The target is a putative beta-lactamase-inhibitor-like PepSY-like domain-containing protein from Prolixibacter, possibly a single domain of it.

Target sequence: MKTTFLLLAFLGMSLSVHAQKSVLPNAVADAFSQKFPNAQKVRWNQEEANEWEAEFYLSGVETSASFNPNGKWLETETEISKRSLPAAVKNTLGRQFAGYKTGEVSIIDSPTFSGYEIELKKKDQALEVQLTKDGMLKNKRILKDGEDND

Starting minibinder sequence: QPFNPFWLFEISRVVLERAEDIVKTFEPKDEKQRKRLAVLAAKAPQLKKALDTGSEDDPDSVALVRKLVGEVHQAIENLQAAVAEAEAAAQ

Every structure described here, and every gain, loss or lack of change in binding, is computed rather than measured.

## Trial 1: F6->Y

F6->Y is predicted to impair binding relative to the starting design, which remains the running best. On the binder's first helix, F6 rests against target S114, G115 and Y116. With tyrosine there is no reliable model of the complex, so a poor fit for the added hydroxyl is only an inference.

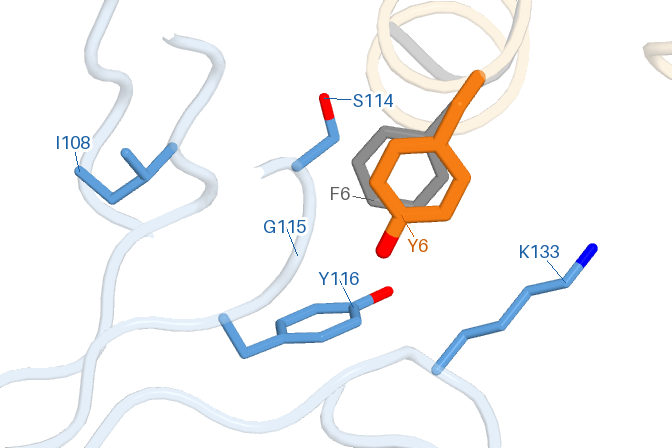
F6->Y near target S114, G115 and Y116, with the old side chain in gray, the new one in orange and target residues in blue. These views use one predicted model apiece and draw its polar contacts as dashes; the text counts only contacts that most of the models share.

## Trial 2: E17->H

The predicted change in binding for E17->H is essentially none. This first-helix position trades a salt bridge with target R83 for a hydrogen bond and packing with target S84. The two arrangements may be worth about the same, and E17 stays.

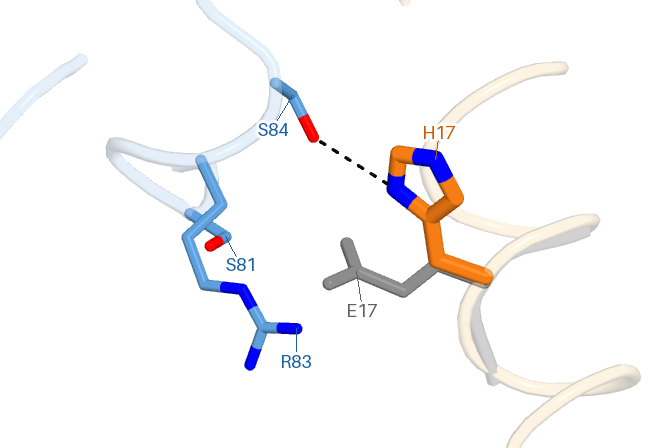
E17->H beside target S81, R83 and S84.

## Trial 3: F6->L

One would expect the F6->L variant to bind more weakly than the running best. It cannot be placed on the target with confidence. Leucine is still hydrophobic, but may cover target S114, G115 and Y116 less well than a flat ring does.

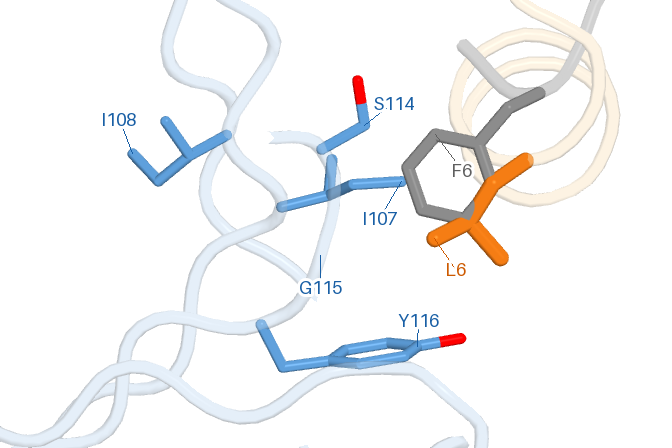
F6->L with target I107, S114, G115 and Y116.

## Trial 4: W7->Y/R18->F

W7->Y/R18->F is predicted to impair binding severely. In the binder's first helix, W7 lies across target strand residues T76 to T78 and I107 to D109, while R18 hydrogen-bonds to the backbone of target G60. Phenylalanine cannot make that bond, but the variant has no trustworthy pose, and neither replacement can be blamed alone.

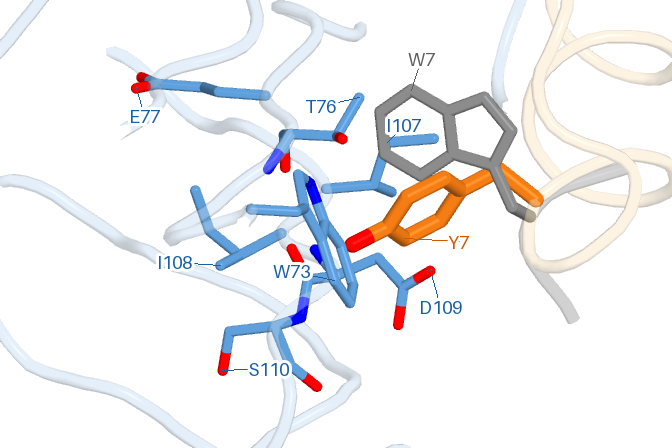
W7->Y, laid onto the earlier design's pose, near target T76, E77, I107 and D109.

## Trial 5: E10->F

For E10->F, the computed effect is a decrease in binding. E10, on the binder's first helix, lies against target I107 and Y116 and hydrogen-bonds to the latter. Phenylalanine offers no hydrogen-bonding group, a plausible cause, although the variant's placement is uncertain.

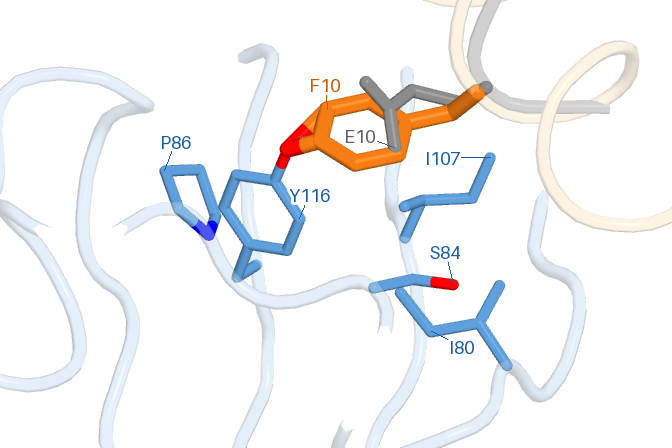
E10->F among target I80, I107 and Y116.

## Trial 6: F6->Y/E56->R

The F6->Y/E56->R variant is expected to bind far more weakly than the running best. Binder loop residue E56 forms a salt bridge with target K133, and arginine would bring like charges together. No dependable pose confirms this, but the drop exceeds that of F6->Y alone, suggesting an added cost from the charge reversal.

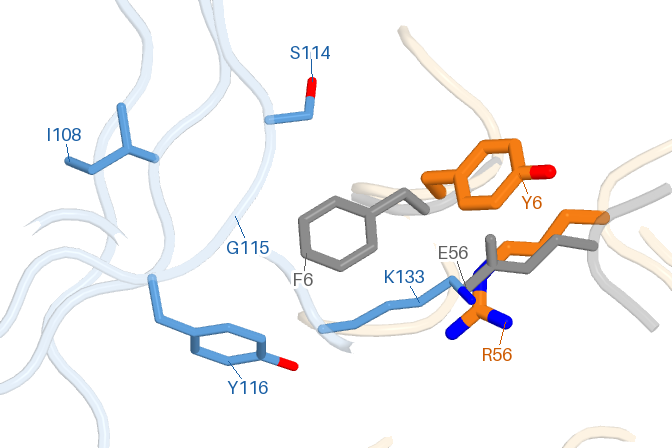
F6->Y/E56->R with target S114, G115, Y116 and K133.

## Trial 7: V69->L

V69->L is predicted to improve binding. On the binder's third helix, valine only grazes target loop residue S59, whereas leucine settles against it. The longer side chain seems to close a small gap, and this variant becomes the running best.

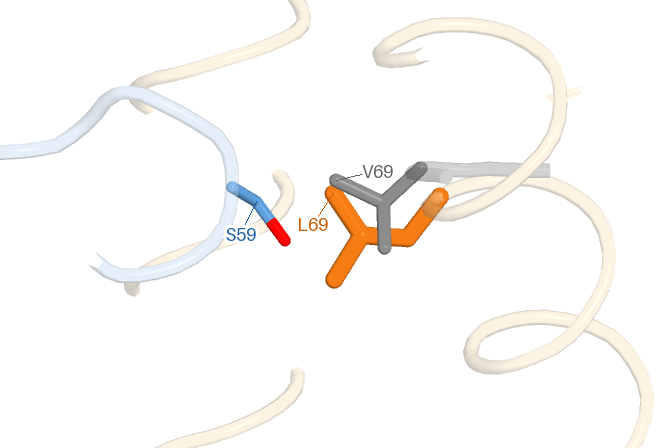
V69->L next to target S59.

## Trial 8: P2->D/H73->K

The predicted change for P2->D/H73->K is a large decrease in binding. P2, in the binder's opening loop, only brushes target K35 and P37. H73, on its third helix, leans on target S59 and hydrogen-bonds to that residue's backbone. A flexible lysine may hold this geometry poorly, but no reliable complex emerges and the aspartate could also contribute.

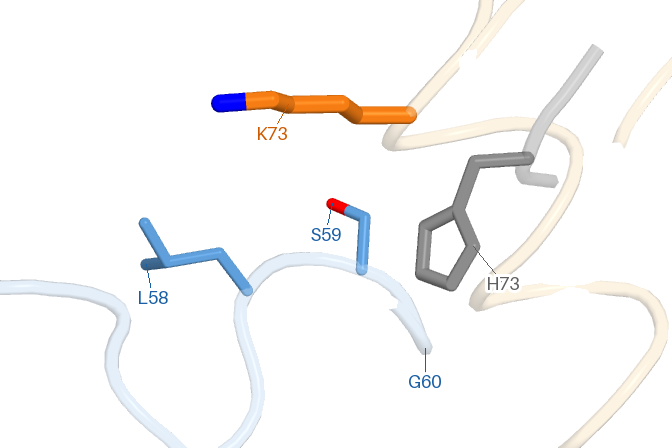
H73->K beside target L58, S59 and G60.

## Trial 9: W7->L

One would expect the W7->L variant to bind more tightly than the running best. The contacts do not readily explain this: tryptophan's broad coverage of the strands gives way to glancing contact with target F36, L58, T76, T78 and I107. Elsewhere, binder E17 gains packing against target R83, and binder I11 loses it with target I107. Perhaps a smaller side chain lets the helix seat more comfortably. L7 is carried forward with L69.

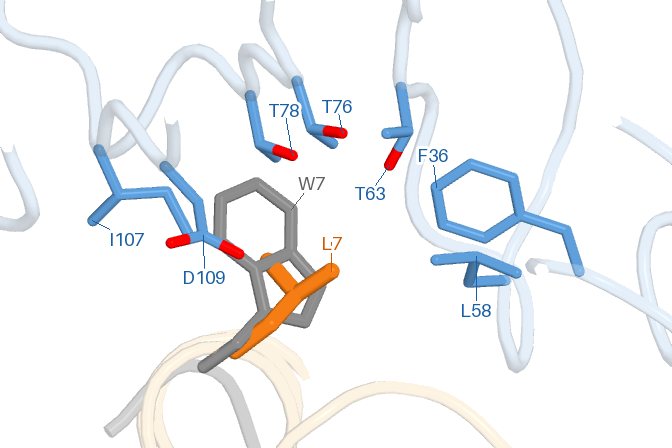
W7->L among target F36, L58, T76, T78 and I107.

## Trial 10: E56->Y/H73->L

E56->Y/H73->L is predicted to weaken binding greatly. Binder Y56 still meets target K133 and binder L73 still meets target S59, but the salt bridge and backbone hydrogen bond are gone. Binder L69 also loses its packing against S59. Packing alone appears a poor substitute for these polar interactions, though the two replacements' effects cannot be separated.

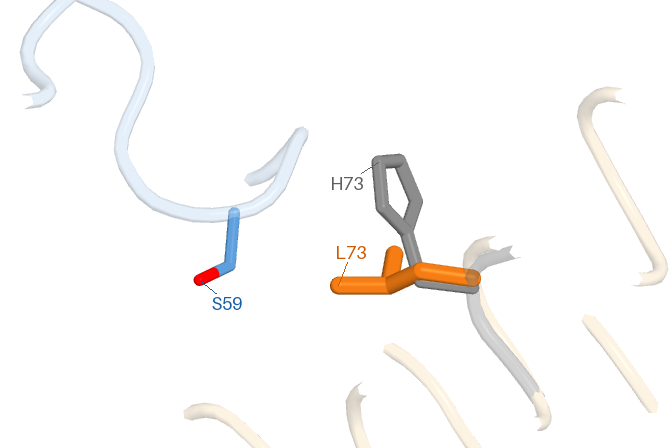
H73->L at target S59, with the old binder laid onto the new pose.

## Trial 11: R18->Q

For R18->Q, the computed change in binding is negligible. The shorter glutamine gives up the hydrogen bond to the backbone of target G60 and scarcely reaches that residue. That bond may therefore contribute little. The running best keeps R18.

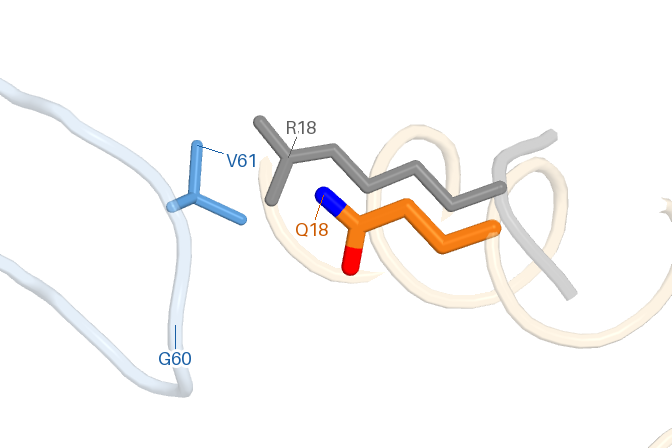
R18->Q near target G60 and V61.

## Trial 12: F6->R

Compared with the running best, the F6->R variant is expected to bind much more weakly. Arginine keeps contact with target S114 but not G115, and binder E10 no longer packs against target Y116. Together with the tyrosine and leucine results, this suggests that the patch prefers a flat, wholly nonpolar ring.

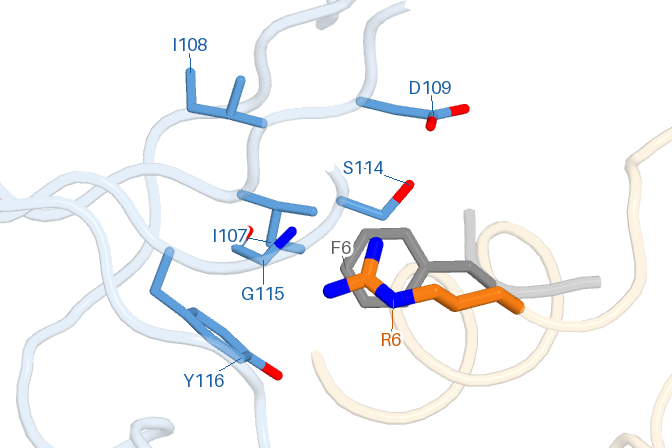
F6->R with target S114, G115 and Y116.

## Trial 13: F3->I/N4->S

F3->I/N4->S is predicted to improve binding greatly. In the binder's opening loop, position 3 shifts its packing from target L58 to F36, and serine preserves the hydrogen bond that asparagine makes to target D109. Binder V14 loses contact with target I80. The smaller side chains may fit the loop to the surface better, but neither can take sole credit. Both join the running best.

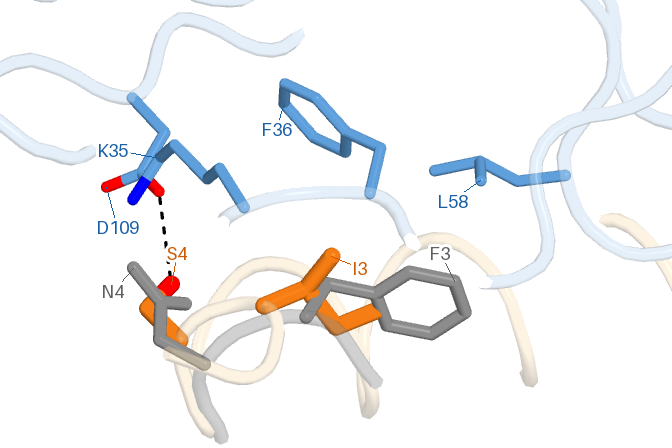
F3->I/N4->S with target K35, F36, L58 and D109.

## Trial 14: L7->Y/I11->F

The predicted effect of L7->Y/I11->F is a decrease in binding. Both first-helix positions nevertheless gain contacts. Y7 extends beyond target T76 to I107, I108 and D109 and hydrogen-bonds to T78, while F11 adds target L58 to V61 and T78. Binder Q1 and S4 also make new interactions.

However, binder I3, F6 and E10 lose their packing against target F36, D109 and Y116, respectively. The two rings may displace their neighbours from more useful positions, so L7 and I11 stay.

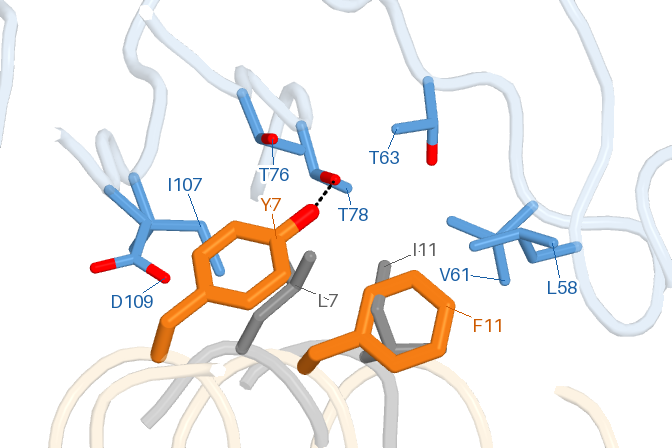
L7->Y/I11->F against target L58, V61, T76, T78, I107 and D109.

## Trial 15: E10->W/E17->S

One would expect the E10->W/E17->S variant to bind less tightly than the running best. Tryptophan lies against target I80 and I107 but lacks glutamate's hydrogen bond and packing with Y116. Serine makes no lasting contact, whereas binder E17 in the running best hydrogen-bonds to target S84. Binder Q1 and S4 gain backbone hydrogen bonds, and F6 loses contact with target D109. The result echoes E10->F in pointing to the Y116 bond, though the serine may share the blame.

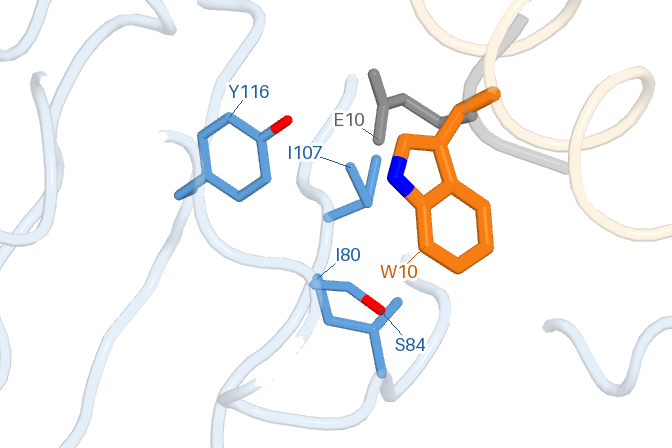
E10->W among target I80, S84, I107 and Y116.

## Trial 16: F6->P/V14->K

F6->P/V14->K is predicted to cause a large loss of binding. Where F6 covers target I107, D109, S114 and G115, proline only skims I107, and it may also disturb the helix. On the same helix, K14 keeps valine's contact with target V61 and adds I80 and a hydrogen bond to the E79 backbone. Binder E17 and R18 lose their hydrogen bonds to target S84 and G60. Removing the ring is a likely cause, but the lysine is not tested alone, and neither replacement is kept.

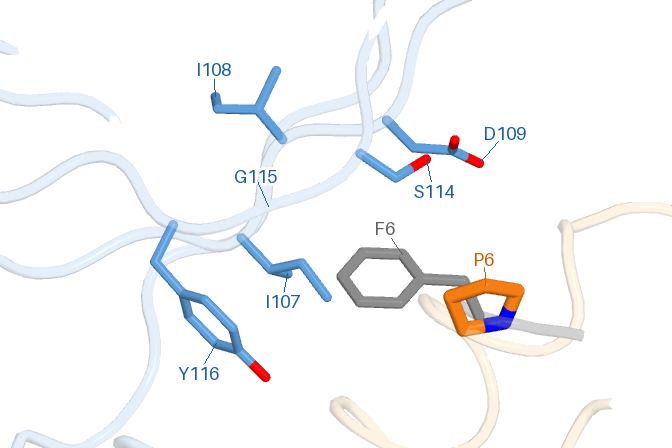
F6->P near target I107, D109, S114 and G115.

## The resulting design

The best design overall is that of trial 13, carrying F3->I/N4->S/W7->L/V69->L. It is predicted to bind far better than the starting design, and its interface is modelled with confidence.

Final sequence: QPISPFLLFEISRVVLERAEDIVKTFEPKDEKQRKRLAVLAAKAPQLKKALDTGSEDDPDSVALVRKLLGEVHQAIENLQAAVAEAEAAAQ

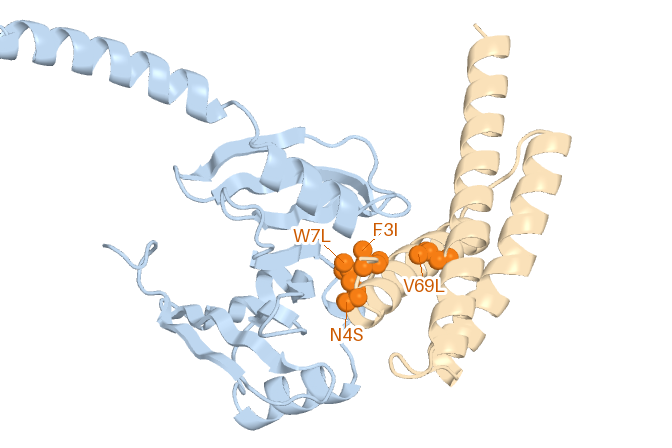
The whole final complex, with the target in pale blue, the binder in pale orange and the side chains that differ from the start as orange spheres.

## What this target wants

The predictions favor a first helix anchored by phenylalanine at position 6, over target I107, D109, S114 and G115, and glutamate at 10, hydrogen-bonded to target Y116. Moderate aliphatic side chains at binder L7, I11 and V14 cover the strand surface formed by target T76, T78 and V61. In the opening loop, the favored pairing is isoleucine at 3 against target F36 with serine at 4 bonded to target D109.

Target S59 appears best served by leucine at binder position 69 and a hydrogen-bonding histidine at 73, and target K133 by an acidic residue at 56. Binder positions 17 and 18 tolerate the polar alternatives tried singly.

The predictions argue against replacing F6, putting aromatic rings at position 10 and, on the evidence of paired replacements, giving up the polar interactions at 56 and 73. They also disfavor a bulky ring at 7, alone or with another at 11, even where it touches more of the target.